Shaping a minibinder for a TIGR02391 family protein

The target was a TIGR02391 family protein from Pseudomonadota: MGRLNAALEARAVHDEVFVYCREELLQENCFHAVFEATKGIGERIRILSGLTFDGVDLITKVLLGQSPVLAIAPLSTDSERSEQKGLANLLIGLFGAVRNPLAQTPKTVWPMTEQDALDILTLISLLQRKIDHVRKIT

The starting binder had 64 residues: MRFMSPEGQRRLREGIAGNSIEELERALELADLLLKEAEGNPDGEAHRAIMYDIVAERLRRARQ

Here is the predicted structure of the unmutated complex.
Amino acid sequence: MGRLNAALEARAVHDEVFVYCREELLQENCFHAVFEATKGIGERIRILSGLTFDGVDLITKVLLGQSPVLAIAPLSTDSERSEQKGLANLLIGLFGAVRNPLAQTPKTVWPMTEQDALDILTLISLLQRKIDHVRKIT
Amino acid sequence: MRFMSPEGQRRLREGIAGNSIEELERALELADLLLKEAEGNPDGEAHRAIMYDIVAERLRRARQ
Repeated sequence: MGRLNAALEARAVHDEVFVYCREELLQENCFHAVFEATKGIGERIRILSGLTFDGVDLITKVLLGQSPVLAIAPLSTDSERSEQKGLANLLIGLFGAVRNPLAQTPKTVWPMTEQDALDILTLISLLQRKIDHVRKIT
Repeated sequence: MRFMSPEGQRRLREGIAGNSIEELERALELADLLLKEAEGNPDGEAHRAIMYDIVAERLRRARQ
């Protein structure tokens, strides 16, 4: 009966989203579903990079700077470098606008609607698809 | 059921191909913790078991 789960299935949301928050989706717990799915991005990046940083620090260390650890392309063109920076900015934005507030806000005060959750989980799906293309840079 | 597809498995293998032994050891420890946290969640267990196996295989090869 999970309306949110059915909507995500209909959108073909990325598998990584479901594996992190399936229990919460079945319980229709929008707040925890979003929180768990957001954690999943960080967990996946730590597995790929072998680094143990968290949150914005993780994204900055992994994707930005003169010597990024992971890249979506060889980064030999302006277009590739712009796309890399764009991905990092989206991930930093996700942590700043969603994950950090969820971790710092008492759960009883967070008024997340089903529509908010659907939108955020769909954004997380897009980001997971982009992460599918990253490679370790020496 | 949702778990890591053959294409996803290839991408994970490629993504960790350049990792050092130390990085792979940390990744395996995390993969083990994630698999244990997924107990009772069939999609999570299936996905994370595949992830664990891929990291473990890469680490074994790196140690040869």

The site centred on the target's hydrophobic I47 and L48, with D15, E16, V19, R22 and E43 toward one side and the loop residues G50 and K136 toward the other. The binder met it with three helices and the adjoining loops. All structures here were computed, and the binding outcomes are predictions drawn from them, not measurements.

The first variant changed M to E at position 51, in the binder's third helix, where methionine rested against target I47. The modelled interface improved greatly, and this became the current lead. Glutamate kept the I47 contact despite lying near the like charge of target E16. Elsewhere, binder S5 gained hydrogen bonds to target D15, and binder L30 met target E43. The benefit may have been indirect, since the local contacts did not explain it.

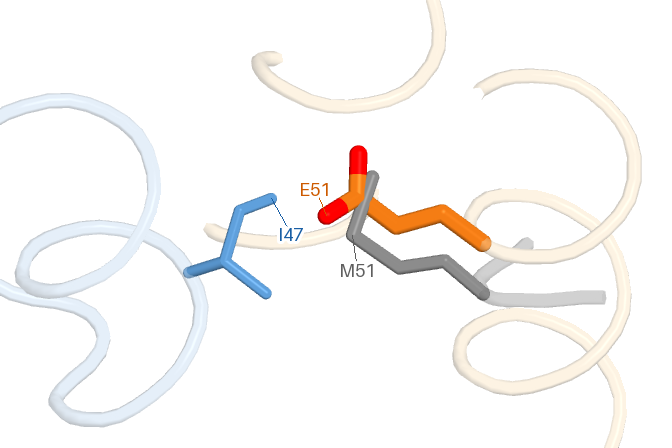
M to E at position 51 beside target I47, with the old side chain gray, the new one orange and the target blue. These views use one predicted model apiece and draw its polar contacts as dashes; the description keeps to bonds found in a majority of the models.

Next came N to Y at position 19 with A to M at position 31. The binder's loop residue N19 hydrogen bonded to the target's L48 backbone and K136, while its A31 grazed target I47. The variant was far less likely to bind, by the model, and had no reliable placement. Lost hydrogen bonds or added bulk could have been responsible.

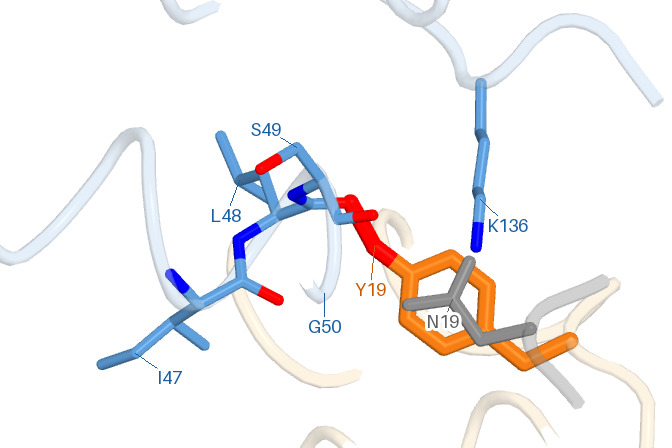
N to Y at position 19, near target L48 and K136.

Changing E to T at position 23 altered a second-helix residue that touched target G50 and formed a salt bridge with target K136. This was predicted to diminish binding sharply. No clear binding arrangement emerged, plausibly because short, neutral threonine could not replace the charge pair.

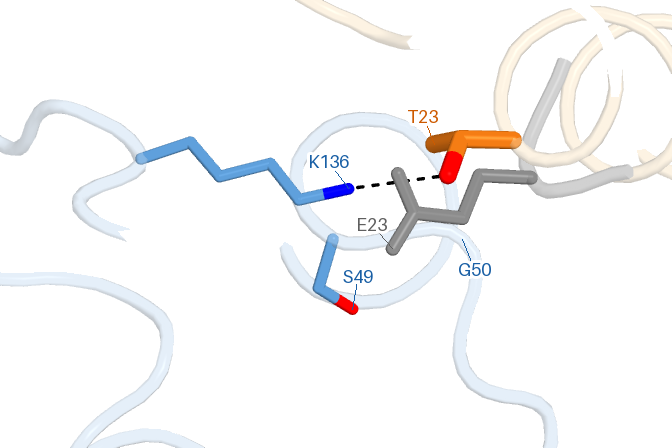
E to T at position 23, near target G50 and K136.

In the binder's opening loop, F to Y at position 3 added a hydroxyl to a ring that only brushed target D15. The change was predicted to boost binding and was kept. Tyrosine made no lasting target contact, and binder R48 lost its salt bridge to target E43, so the contacts left the gain unexplained.

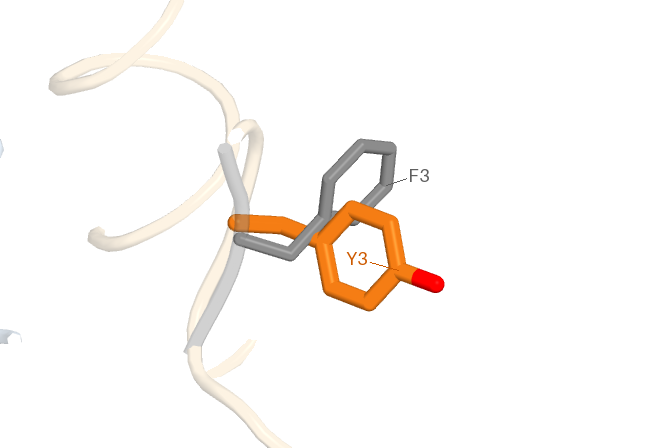
F to Y at position 3 of the binder.

Another variant paired R to Q at position 26 with A to S at position 31. The arginine lay against target G50 and hydrogen bonded to its backbone, and the alanine skimmed target I47. The modelled interface deteriorated badly. Glutamine touched target T52 instead, while serine found no consistent partner. Losing the backbone bond was a plausible cause, though neither change was tested alone.

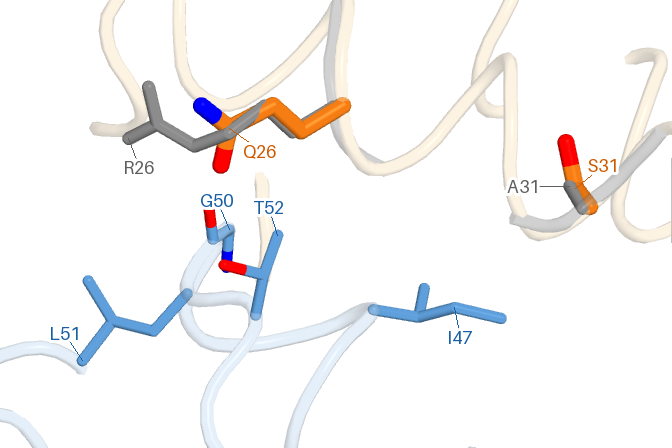
R to Q at position 26 and A to S at position 31, with target I47, G50 and T52.

L to Y at position 34 arrived together with G to L at position 44. The original leucine sat against target E43, and the glycine hardly reached target V19. By the model, this variant was more likely to bind, and it became the current lead. Binder Y34 contacted target E43 and I47 and hydrogen bonded to target R46, while binder L44 covered target V19 and Y20. Binder R48 also regained its salt bridge, although binder E23 and L30 lost some packing. Both larger side chains probably filled available space, but their contributions could not be separated.

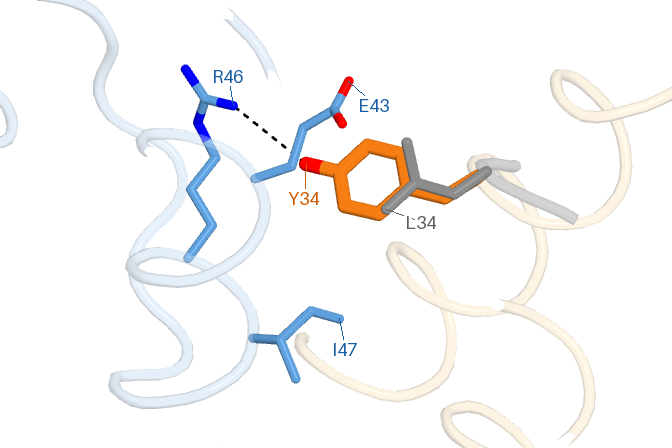
L to Y at position 34, with target E43, R46 and I47.

The next pair was Y to K at position 34 and H to Y at position 47. Binder Y34 spanned target E43, R46 and I47, and binder H47 nestled against target E16 and V19, hydrogen bonding to the former. Together the changes were predicted to diminish binding greatly, and the binder's placement became uncertain. Lysine may have been repelled by target R46, or tyrosine may have been too large for the histidine's spot.

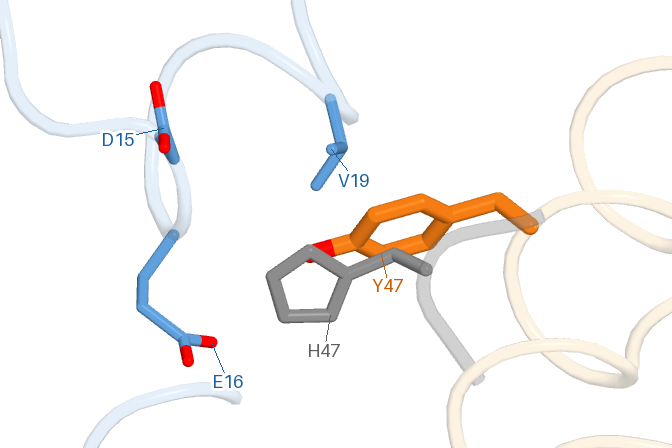
H to Y at position 47, overlaid on the earlier pose near target E16 and V19.

R to F at position 2 and A to F at position 31 introduced two aromatic rings. Arginine had leaned on target F18, and alanine had lightly touched target I47. The resulting binder was much less likely to bind, by the model, with no dependable docking. Crowding near target I47 was one possibility, and the loss of arginine's charge another.

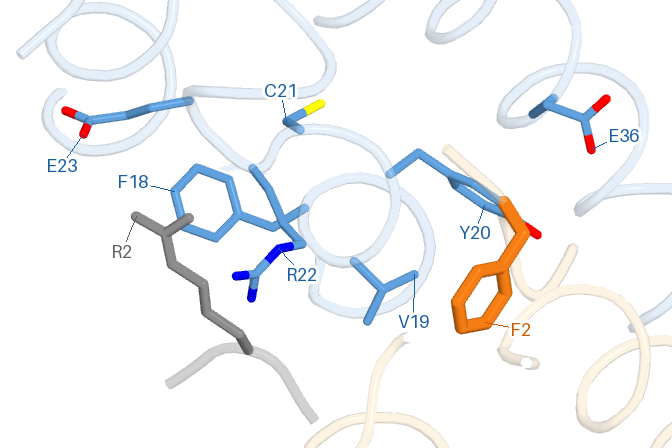
R to F at position 2, overlaid on the earlier pose near target F18, V19 and R22.

N to Y at position 19 was then tried alone. In the current lead, this asparagine hydrogen bonded to the backbone of target L48. The modelled interface deteriorated severely, leaving no settled pose. This change was thus harmful by itself, perhaps because a large ring could not fit where the small amide met the backbone.

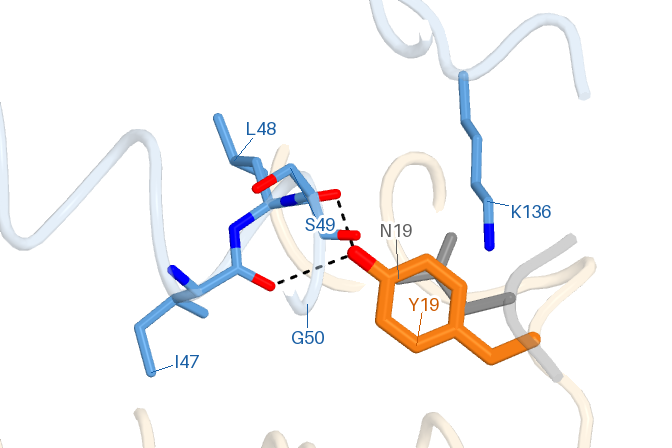
N to Y at position 19, with target L48, S49 and G50.

In the third helix, L to Y at position 44 was combined with E to P at position 51. The leucine covered target V19 and Y20, and the glutamate touched target I47. Binding became far less likely, by the model, and no trustworthy complex formed. Proline probably disturbed the helix, though the tyrosine could also have fitted poorly.

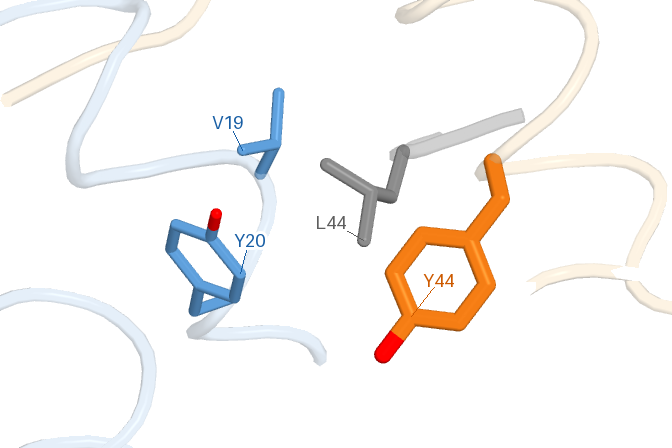
L to Y at position 44, overlaid on the earlier pose beside target V19 and Y20.

N to F at position 19 and E to F at position 23 replaced the binder's partners for the target's L48 backbone and K136. The pair was predicted to diminish binding steeply, and the binder could not be placed with confidence. Phenylalanine's side chain can supply neither the hydrogen bond nor the salt bridge, which likely mattered.

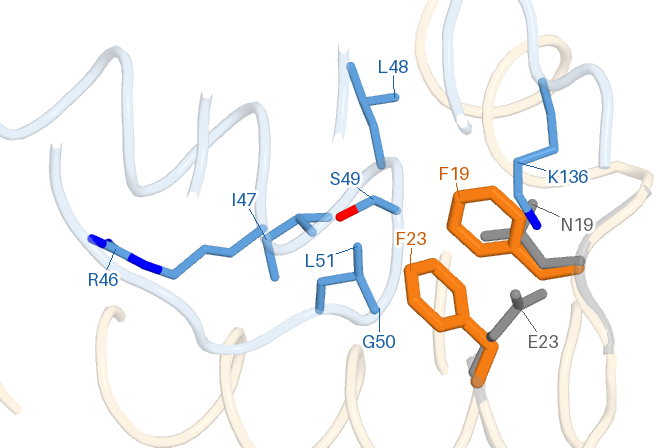
N to F at position 19 and E to F at position 23, overlaid on the earlier pose near target L48 and K136.

Y to F at position 34 came with H to L at position 47. The old side chains hydrogen bonded to target R46 and E16, respectively. The modelled interface deteriorated markedly and lacked a well-defined arrangement. Both replacements removed polar groups, suggesting that hydrophobic contact was not enough at one or both positions.

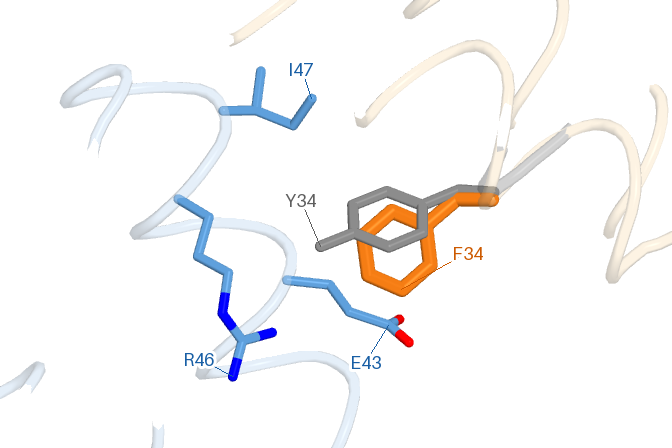
Y to F at position 34, overlaid on the earlier pose with target E43, R46 and I47.

R to H at position 48 changed the binder's salt-bridge partner for target E43. By the model, the variant was far less likely to bind. Histidine scarcely reached target Y20 and E43, the binder shifted, and its S5 and N41 lost hydrogen bonds to the target's D15 and V19 backbone. An earlier lead had improved while losing this bridge, so the wider shift may have mattered more.

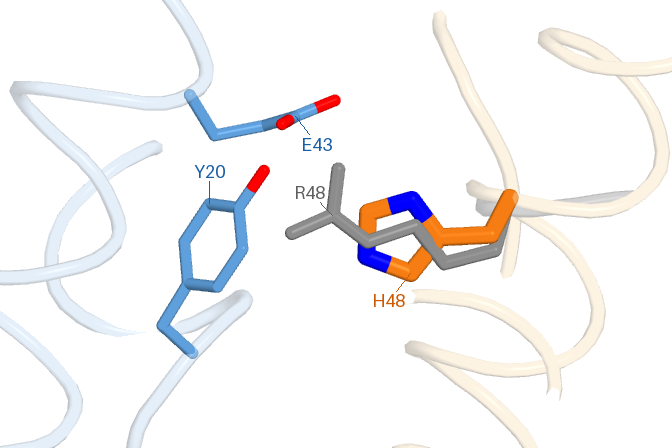
R to H at position 48 near target Y20 and E43, with the old binder overlaid on the new pose.

E to L at position 51 put a hydrophobic side chain where glutamate lay against target I47. This was predicted to diminish binding heavily, and no convincing pose remained. With methionine also inferior, the position seemed to favor glutamate's charge or polarity, though no contact showed why.

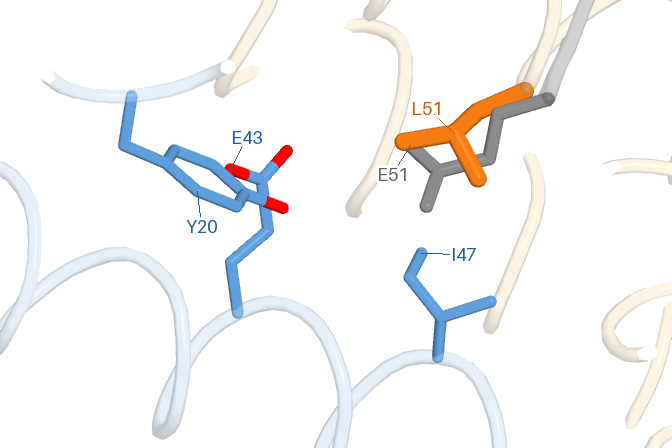
E to L at position 51, with target Y20, E43 and I47.

A to F at position 27 enlarged a second-helix residue tucked against target I47. The modelled interface deteriorated drastically. The binder found no definite seat, probably because the ring kept its helix from approaching closely.

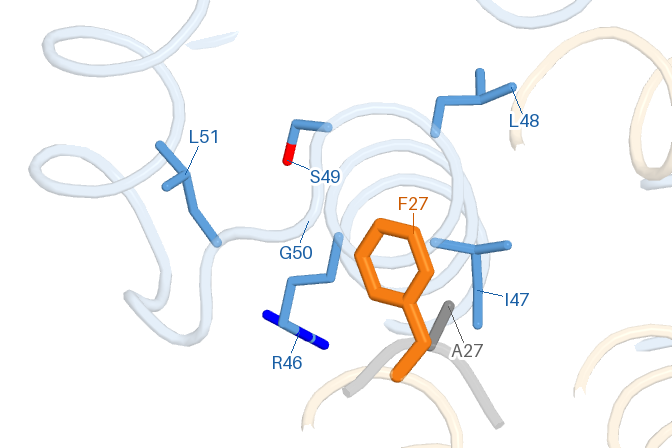
A to F at position 27, near target R46, I47 and G50.

N to Q at position 19 lengthened by one carbon the side chain bonded to the target's L48 backbone. Binding was much less likely, by the model, and the placement was unresolved. Since glutamine kept the amide yet fared like the aromatic replacements, asparagine's size and geometry appeared important.

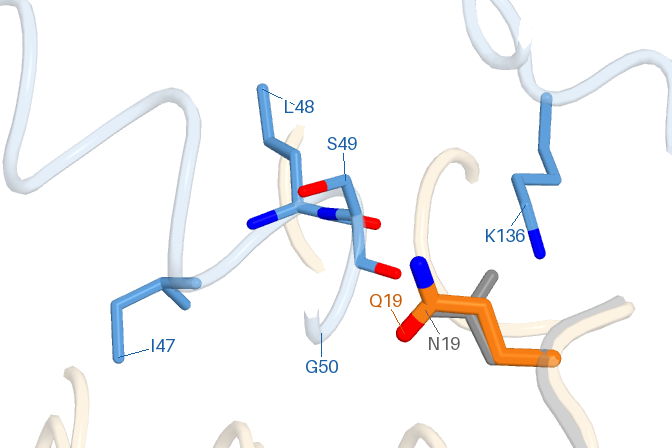
N to Q at position 19, overlaid on the earlier pose near target L48 and K136.

In the first helix, L to Y at position 12 replaced a residue in faint contact with target I47 and L48. The change was predicted to diminish binding greatly. Tyrosine pressed against target I47, binder R48 gained a hydrogen bond to target Y20, and binder E51 came close to target E16. An earlier lead had tolerated those neighboring negative charges, so the contacts offered no clear explanation.

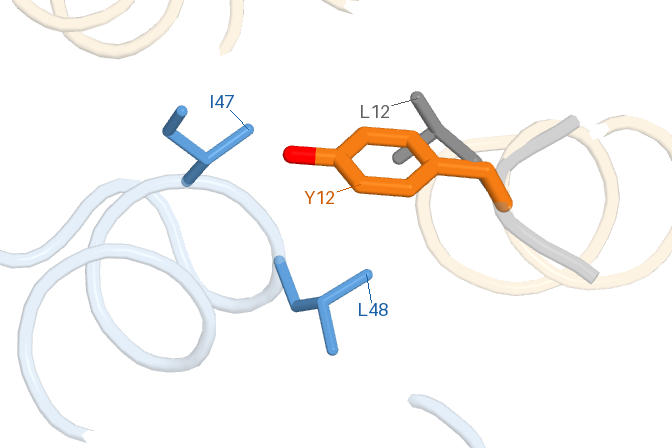
L to Y at position 12, beside target I47 and L48.

The best design carried F to Y at position 3, L to Y at position 34, G to L at position 44 and M to E at position 51. By the model, it was far more likely to bind than the start, and its interface was confidently predicted.

Its sequence was: MRYMSPEGQRRLREGIAGNSIEELERALELADLYLKEAEGNPDLEAHRAIEYDIVAERLRRARQ

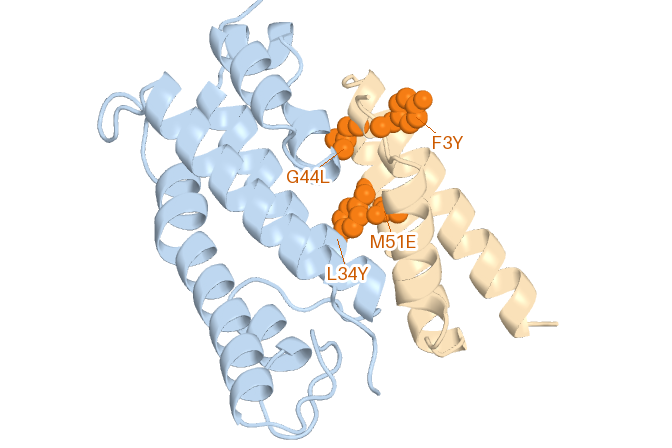
The final complex, with the target pale blue, the binder pale orange and side chains that differ from the start as orange spheres.

For this target, the predictions favored close packing surrounded by well-fitted polar contacts. Against target I47, that meant a small alanine at binder position 27 and glutamate at 51. Tyrosine at 34 and leucine at 44 helped as a pair, reaching the target's R46 and its V19 and Y20 patch. On one flank, the binder did best with asparagine at 19 for the target's L48 backbone and glutamate at 23 for target K136, and on the other with arginine at 48 near target E43. Paired changes gave more tentative support to arginine at 26, alanine at 31 and histidine at 47, while tyrosine at 3 helped without a steady contact. The predictions argued against large rings at 12, 19 or 27, methionine or leucine at 51, and replacements that altered the reach of the polar side chains at 19, 23 and 48.